# Mutations of a minibinder against a reverse transcriptase-like protein

The starting design was a 70-residue minibinder that rested a helix and several strands against its target, a reverse transcriptase-like protein from Exiguobacterium (possibly a single domain of it).

Target sequence: MVELYFDGAVRPSNDDAAVGIFCKNSEGQVIERTFRITAENNHEAEFQAFLKAVELAEELLSQGESVFSFRTDSEAVSLAVEREFAKNKRIQIYFDPAFERFSRLPLAFVKWIPRSENKADRVAKDALNEY

Starting binder sequence: MKNKKDKEEKLTIKLKNNGKPLELTITVRPEEKGVEVKMKGDDDDFSFFIGERQARKLVKSAIKLAKAQQ

Along the binder's helix, L58, A62 and L65 gathered around target L107, while R53 and K57 formed salt bridges with target E84. From the binder's strands, F48 lay against target F109 and K111, M39 and F46 met target M1, and L22 touched target V67. Binder N17, N18 and K20 supplied hydrogen bonds around target S26 and E65 to V67.

All complexes were modeled and all binding outcomes predicted from them; neither was measured. Each variant carried one mutation of the template, the best design up to that point.

## L65->I

Of the template and the L65->I variant, the better predicted binder was the template. In the helix, leucine had touched target S66, P106 and L107, whereas isoleucine no longer reached S66. Branching nearer the backbone probably fitted less well, despite a new hydrogen bond from binder S61 to the backbone of target P106.

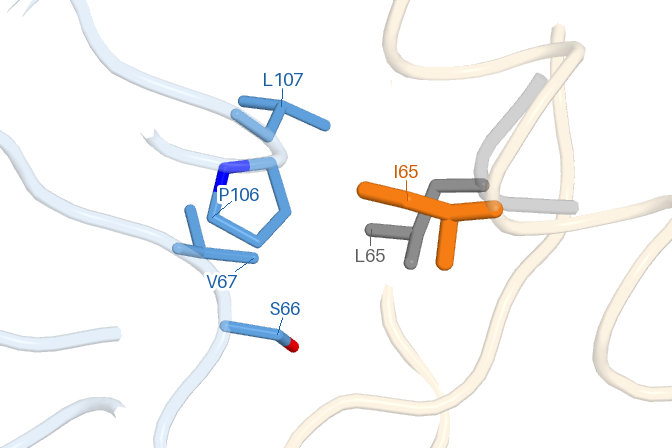
L65->I beside target S66, V67, P106 and L107, with the old side chain in gray, the new one in orange and target residues in blue. Each close-up shows one of several predicted models, with close polar atoms joined by dashes; the description keeps to bonds found in a majority of the models.

## E31->D

The mutation E31->D was judged neutral for predicted binding. Neither acid made a lasting contact with the target from this loop, and the template kept E31.

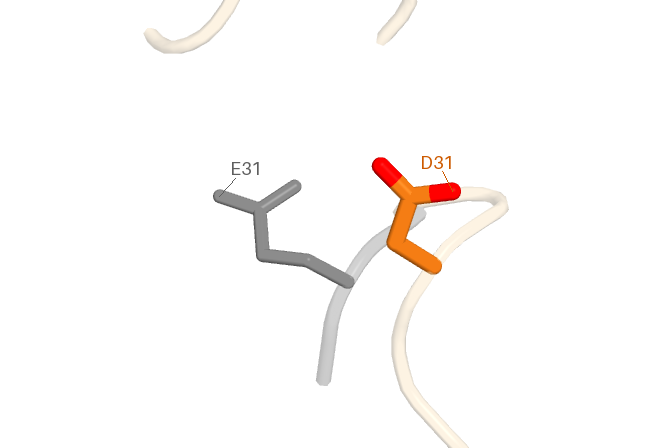
E31->D, with no target residue near enough to be drawn.

## D44->E

With D44->E, affinity was expected to stay put. Aspartate, on the fourth strand, had no stable partner, and the longer glutamate brought its negative charge near target E3. Any repulsion apparently mattered little, and D44 remained.

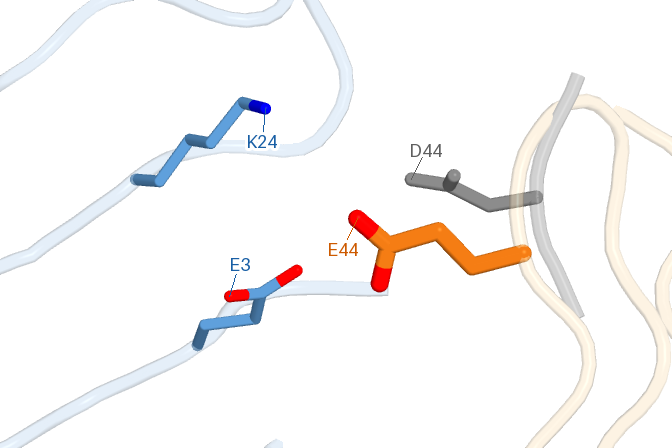
D44->E with target E3 and K24.

## K57->R

When the K57->R variant was assessed, it was predicted to bind more strongly than the template. Arginine preserved the salt bridge from the helix to target E84, but leaned on target F99 where lysine had leaned on E84. Its long side chain and flat guanidinium group may have served the acid and the aromatic ring together. Binder M39 also gained contact with target F109, and this variant became the template.

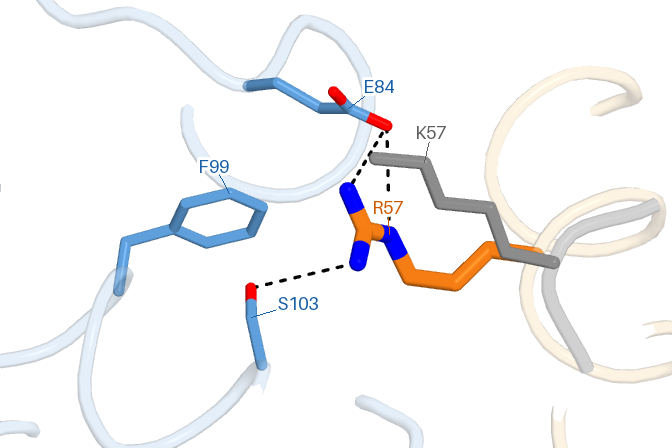
K57->R with target E84, F99 and S103.

## E52->D

As a variant of the template, E52->D was about equally effective in predicted binding. This helix residue hydrogen-bonded to target E82 through its backbone, which aspartate could also do. Binder R57 lost its contact with target F99 without evident cost, so that contact may not fully explain arginine's advantage. E52 was retained.

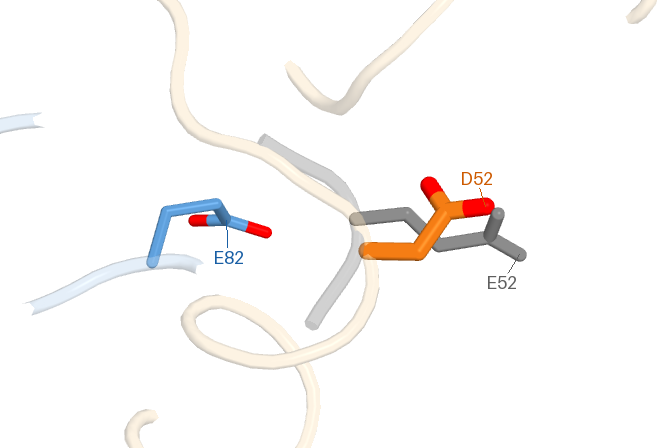
E52->D beside target E82.

## L65->V

Between the template and L65->V, the predictions preferred the template. Valine reached target P106 but neither S66 nor L107, and binder N17 and K20 lost hydrogen bonds. Like isoleucine, it branches close to the backbone, and it seemed to lack the reach of leucine.

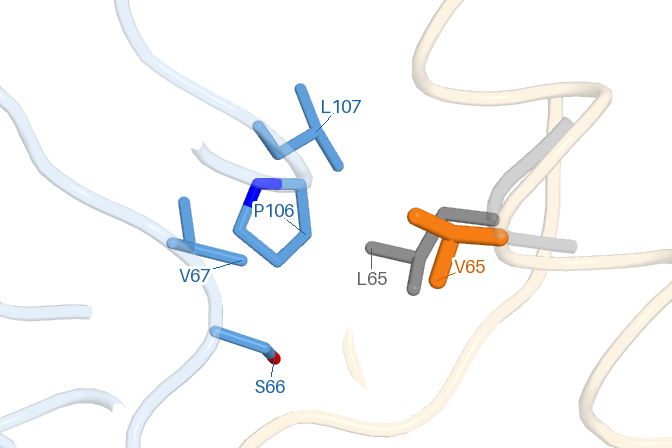
L65->V with target S66, V67, P106 and L107.

## A62->K

The mutation A62->K counted as a heavy loss for predicted binding. Alanine had faced target L107 from the helix, and with lysine the binder could not be placed reliably. A long, charged side chain plausibly had no room against this hydrophobic residue, although no dependable structure showed it.

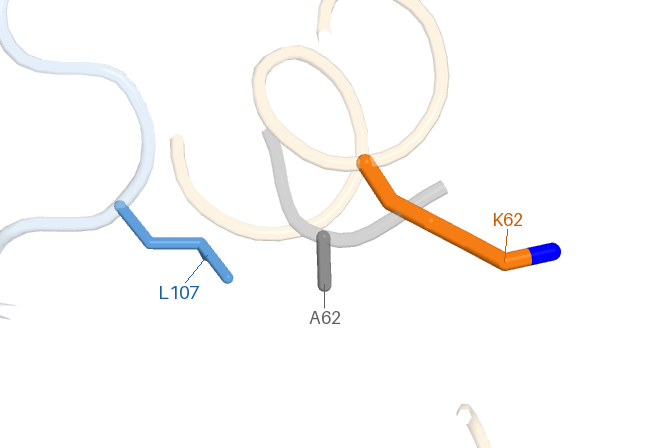
A62->K beside target L107.

## L22->Y

Following L22->Y, affinity was expected to decrease. On the second strand, the template's leucine touched target M1 and V67, while tyrosine kept only V67. Binder N17 and K20 lost hydrogen bonds and binder L65 left target L107, suggesting that the bulky ring disturbed the wider fit.

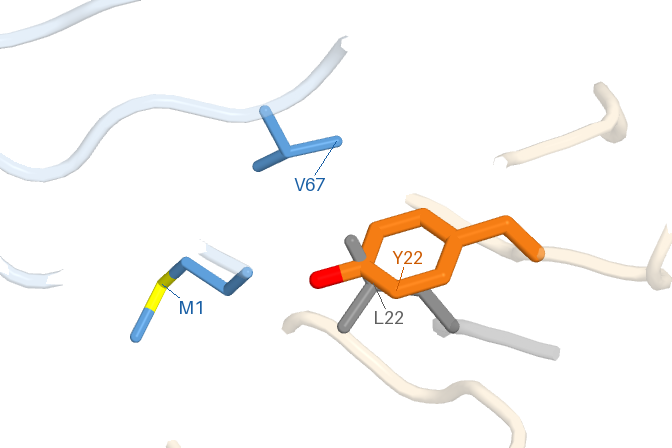
L22->Y with target M1 and V67.

## N18->D

On assessment, the N18->D variant was predicted to bind less strongly than the template. The loop asparagine had hydrogen-bonded to target S26 and rested against target G64. Aspartate lost both interactions and sat near target E27, where repulsion between like charges was a likely penalty.

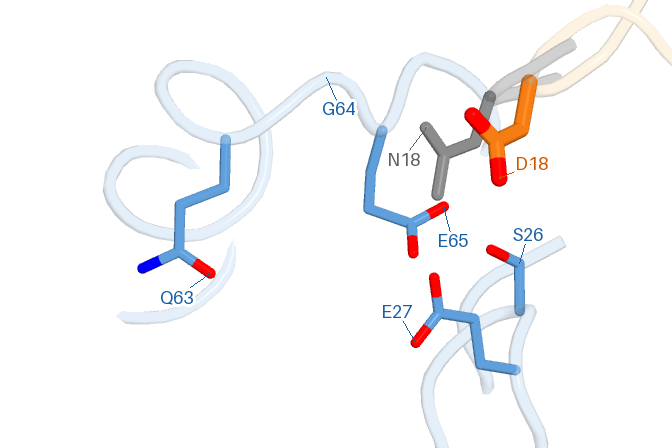
N18->D with target S26, E27 and G64.

## L65->E

Relative to the template, L65->E was a far weaker predicted binder. Glutamate only grazed target P106 and gave up target S66 and L107, while binder N17 and N18 lost hydrogen bonds. A carboxylate is costly to remove from water, which may explain why it fared worse on this largely nonpolar patch than isoleucine or valine.

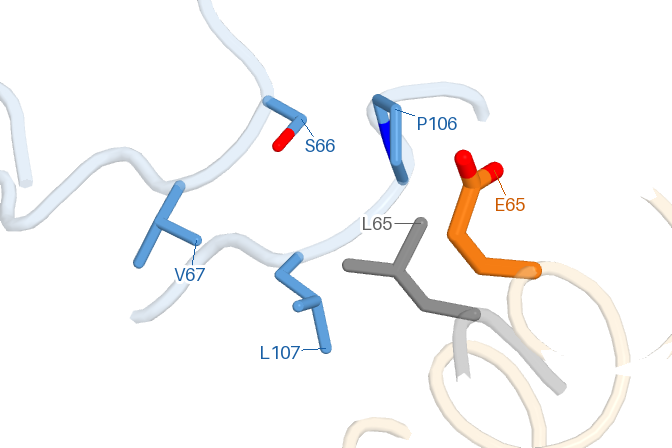
L65->E with target S66, V67, P106 and L107.

## N17->S

Of the template and the N17->S variant, neither was clearly the better predicted binder. From the first strand, asparagine had hydrogen-bonded to target E65, S66 and V67. Serine bonded instead to the backbone of target M1 and touched both M1 and V67, while binder F46 gained contact with target K111. The exchange appeared to balance out, and N17 stayed.

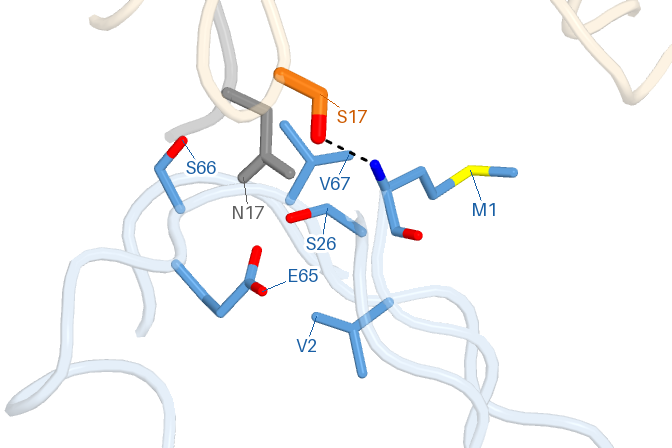
N17->S with target M1, E65, S66 and V67.

## S61->W

The mutation S61->W was rated a severe setback for predicted binding. The small serine had sat against target L107, and tryptophan left no trustworthy model of the complex. As at neighboring binder position 62, the helix probably lay too close to the target to admit a large side chain.

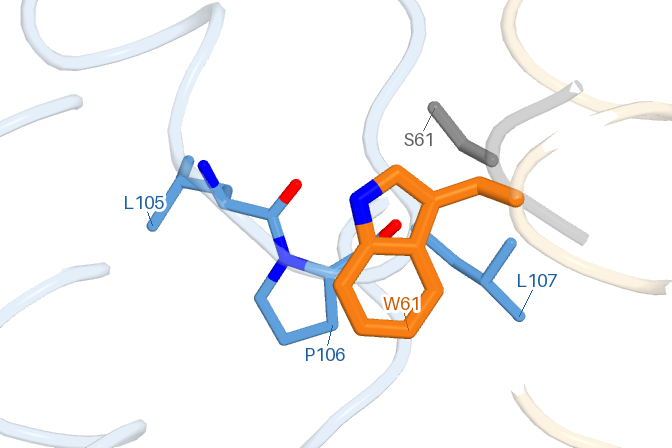
S61->W with target L105, P106 and L107.

## E52->K

In the case of E52->K, predicted affinity remained about the same. The backbone hydrogen bond to target E82 gave way to a marginal contact, and lysine formed no salt bridge with that acid. Charge at this position seemed unimportant, and the template was unchanged.

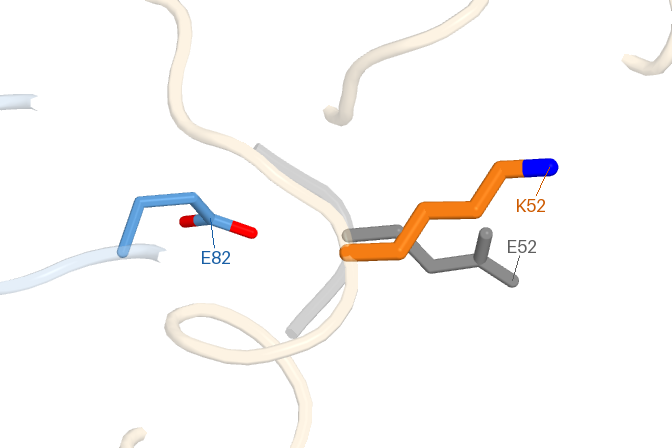
E52->K beside target E82.

## N18->L

Assessed against the template, the N18->L variant showed stronger predicted binding. Leucine rested against target S26, giving up asparagine's hydrogen bond there and its contact with target G64. Binder N17 took over hydrogen bonding to S26 and released target E65 and S66. The benefit could have come from the new packing, the rearranged neighbor or both. This variant, which also carried R57, became the template.

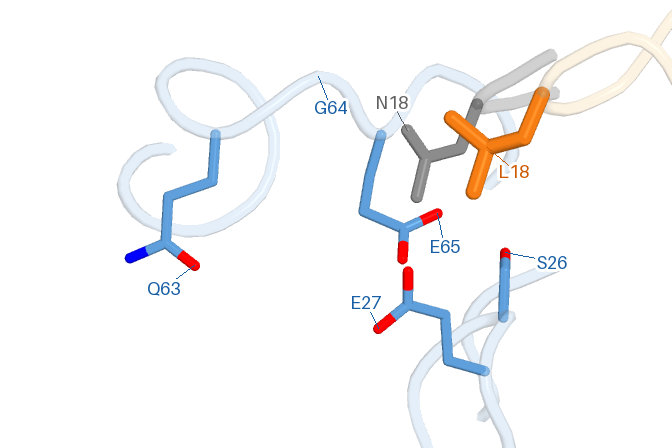
N18->L with target S26, G64 and E65.

## Q54->H

As a variant of the new template, Q54->H was predicted to bind about equally well. Glutamine had hydrogen-bonded from the helix to the backbone of target V110, whereas histidine lay against target E82, F109 and V110. Ring packing perhaps offset the loss of that bond and of another between the backbone of binder R53 and target E82. Q54 was kept.

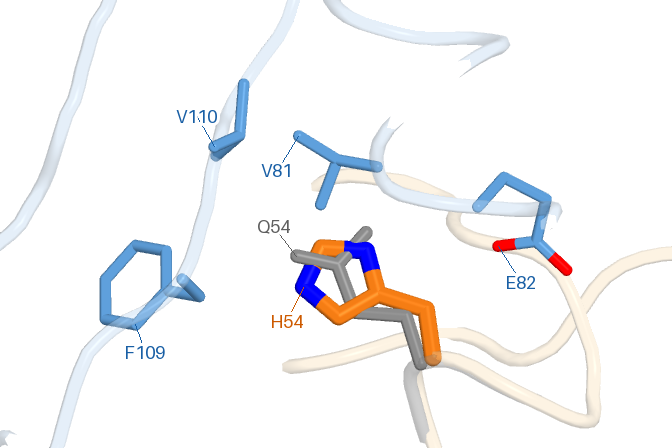
Q54->H with target E82, F109 and V110.

## F46->D

Of the template and the F46->D variant, the better predicted binder was the variant. Phenylalanine, on the fourth strand, had contacted target M1, F109 and K111. Aspartate stayed against K111 and formed salt bridges with target R71 and K111. Complementing this basic patch was apparently worth more than the lost hydrophobic contacts, and the mutation joined the template.

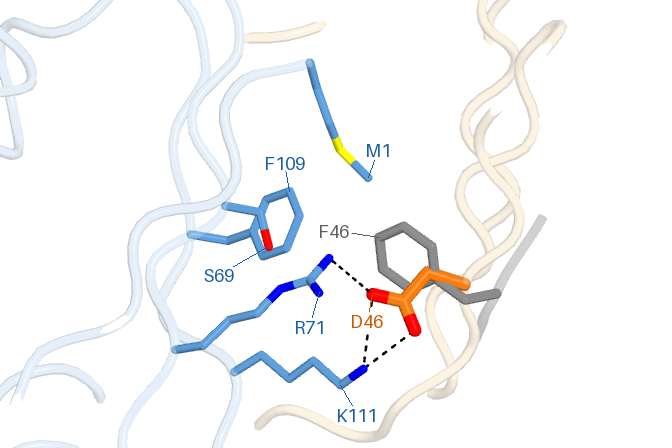
F46->D with target M1, R71, F109 and K111.

## N17->S alongside L18 and D46

On this template, N17->S was judged a loss for predicted binding. Serine kept asparagine's hydrogen bond to target S26 and added one to the backbone of target M1, but no longer touched target V67. Serine had retained V67 in the earlier, neutral variant, which might account for the difference. Other binder residues gained contacts, however, so the explanation was incomplete.

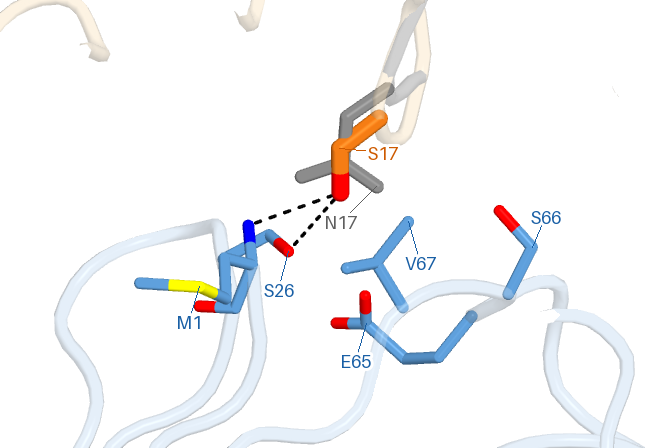
N17->S with target M1, S26 and V67.

## L22->Y alongside L18 and D46

With L22->Y on this template, affinity was expected to fall sharply. Tyrosine met target M1 in place of leucine's partner, target V67, and binder L18 shifted from target S26 to G64. The ring again seemed to displace its neighbors, and losing V67 may have deepened the penalty.

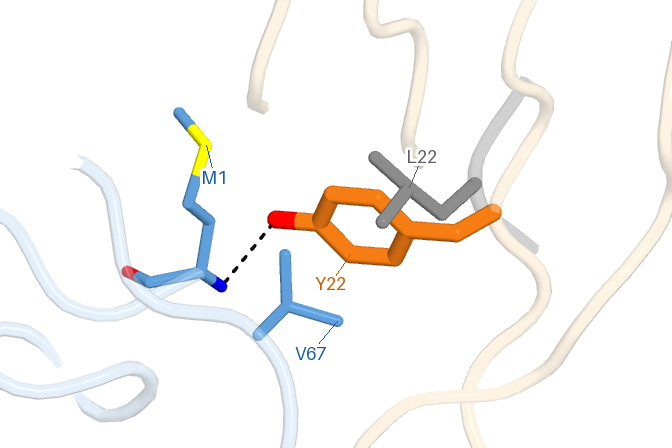
L22->Y beside target M1 and V67.

## P30->A

When assessed, the P30->A variant was predicted to bind about as strongly as the template. Neither residue engaged the target consistently from this loop, and P30 was kept. Binder N17 lost its contact with target V67 at no apparent cost, further reason to doubt that this contact alone explained the serine result.

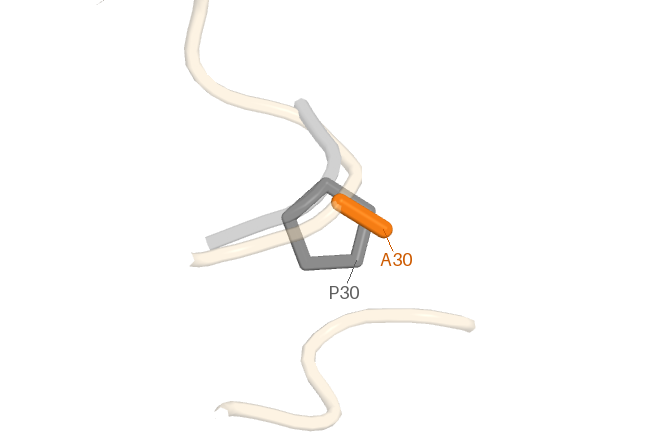
P30->A, with no target residue close enough to appear.

## K57->R, N18->L and F46->D together

The best design carried K57->R, N18->L and F46->D. It was predicted to bind far better than the starting design, and its interface was modeled with confidence.

Final binder sequence: MKNKKDKEEKLTIKLKNLGKPLELTITVRPEEKGVEVKMKGDDDDDSFFIGERQARRLVKSAIKLAKAQQ

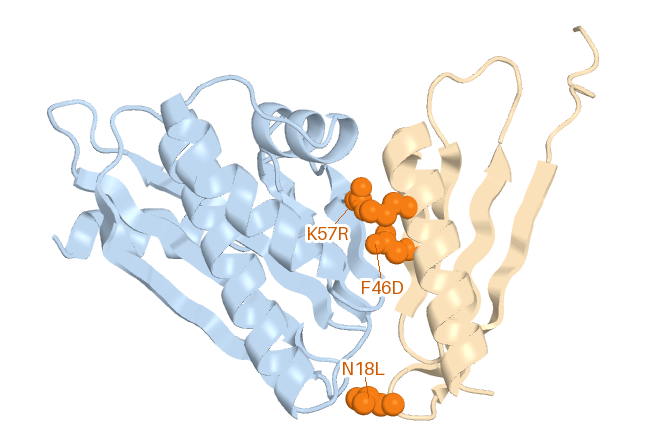
The whole final complex, with the target in pale blue, the binder in pale orange and the side chains from K57->R, N18->L and F46->D as orange spheres.

The predictions favored a close-fitting hydrophobic center flanked by complementary charges. Binder F48, L58, S61 and L65 covered target L107 and F109, with leucine the best residue tried at 65 and small side chains preferred at 61 and 62. Around this center, they favored arginine at binder position 57 for target E84 and F99, and aspartate at 46 for target R71 and K111. Near target S26 and V67, the preferred binder combination was asparagine at 17 with leucines at 18 and 22.

Binder positions 30, 31, 44, 52 and 54 tolerated the mutations tried without benefiting from them. The predictions disfavored long or bulky side chains at 61 and 62, an acid or a beta-branched residue at 65, tyrosine at 22, an acid at 18 beside target E27, and serine at 17 once binder L18 and D46 were in place.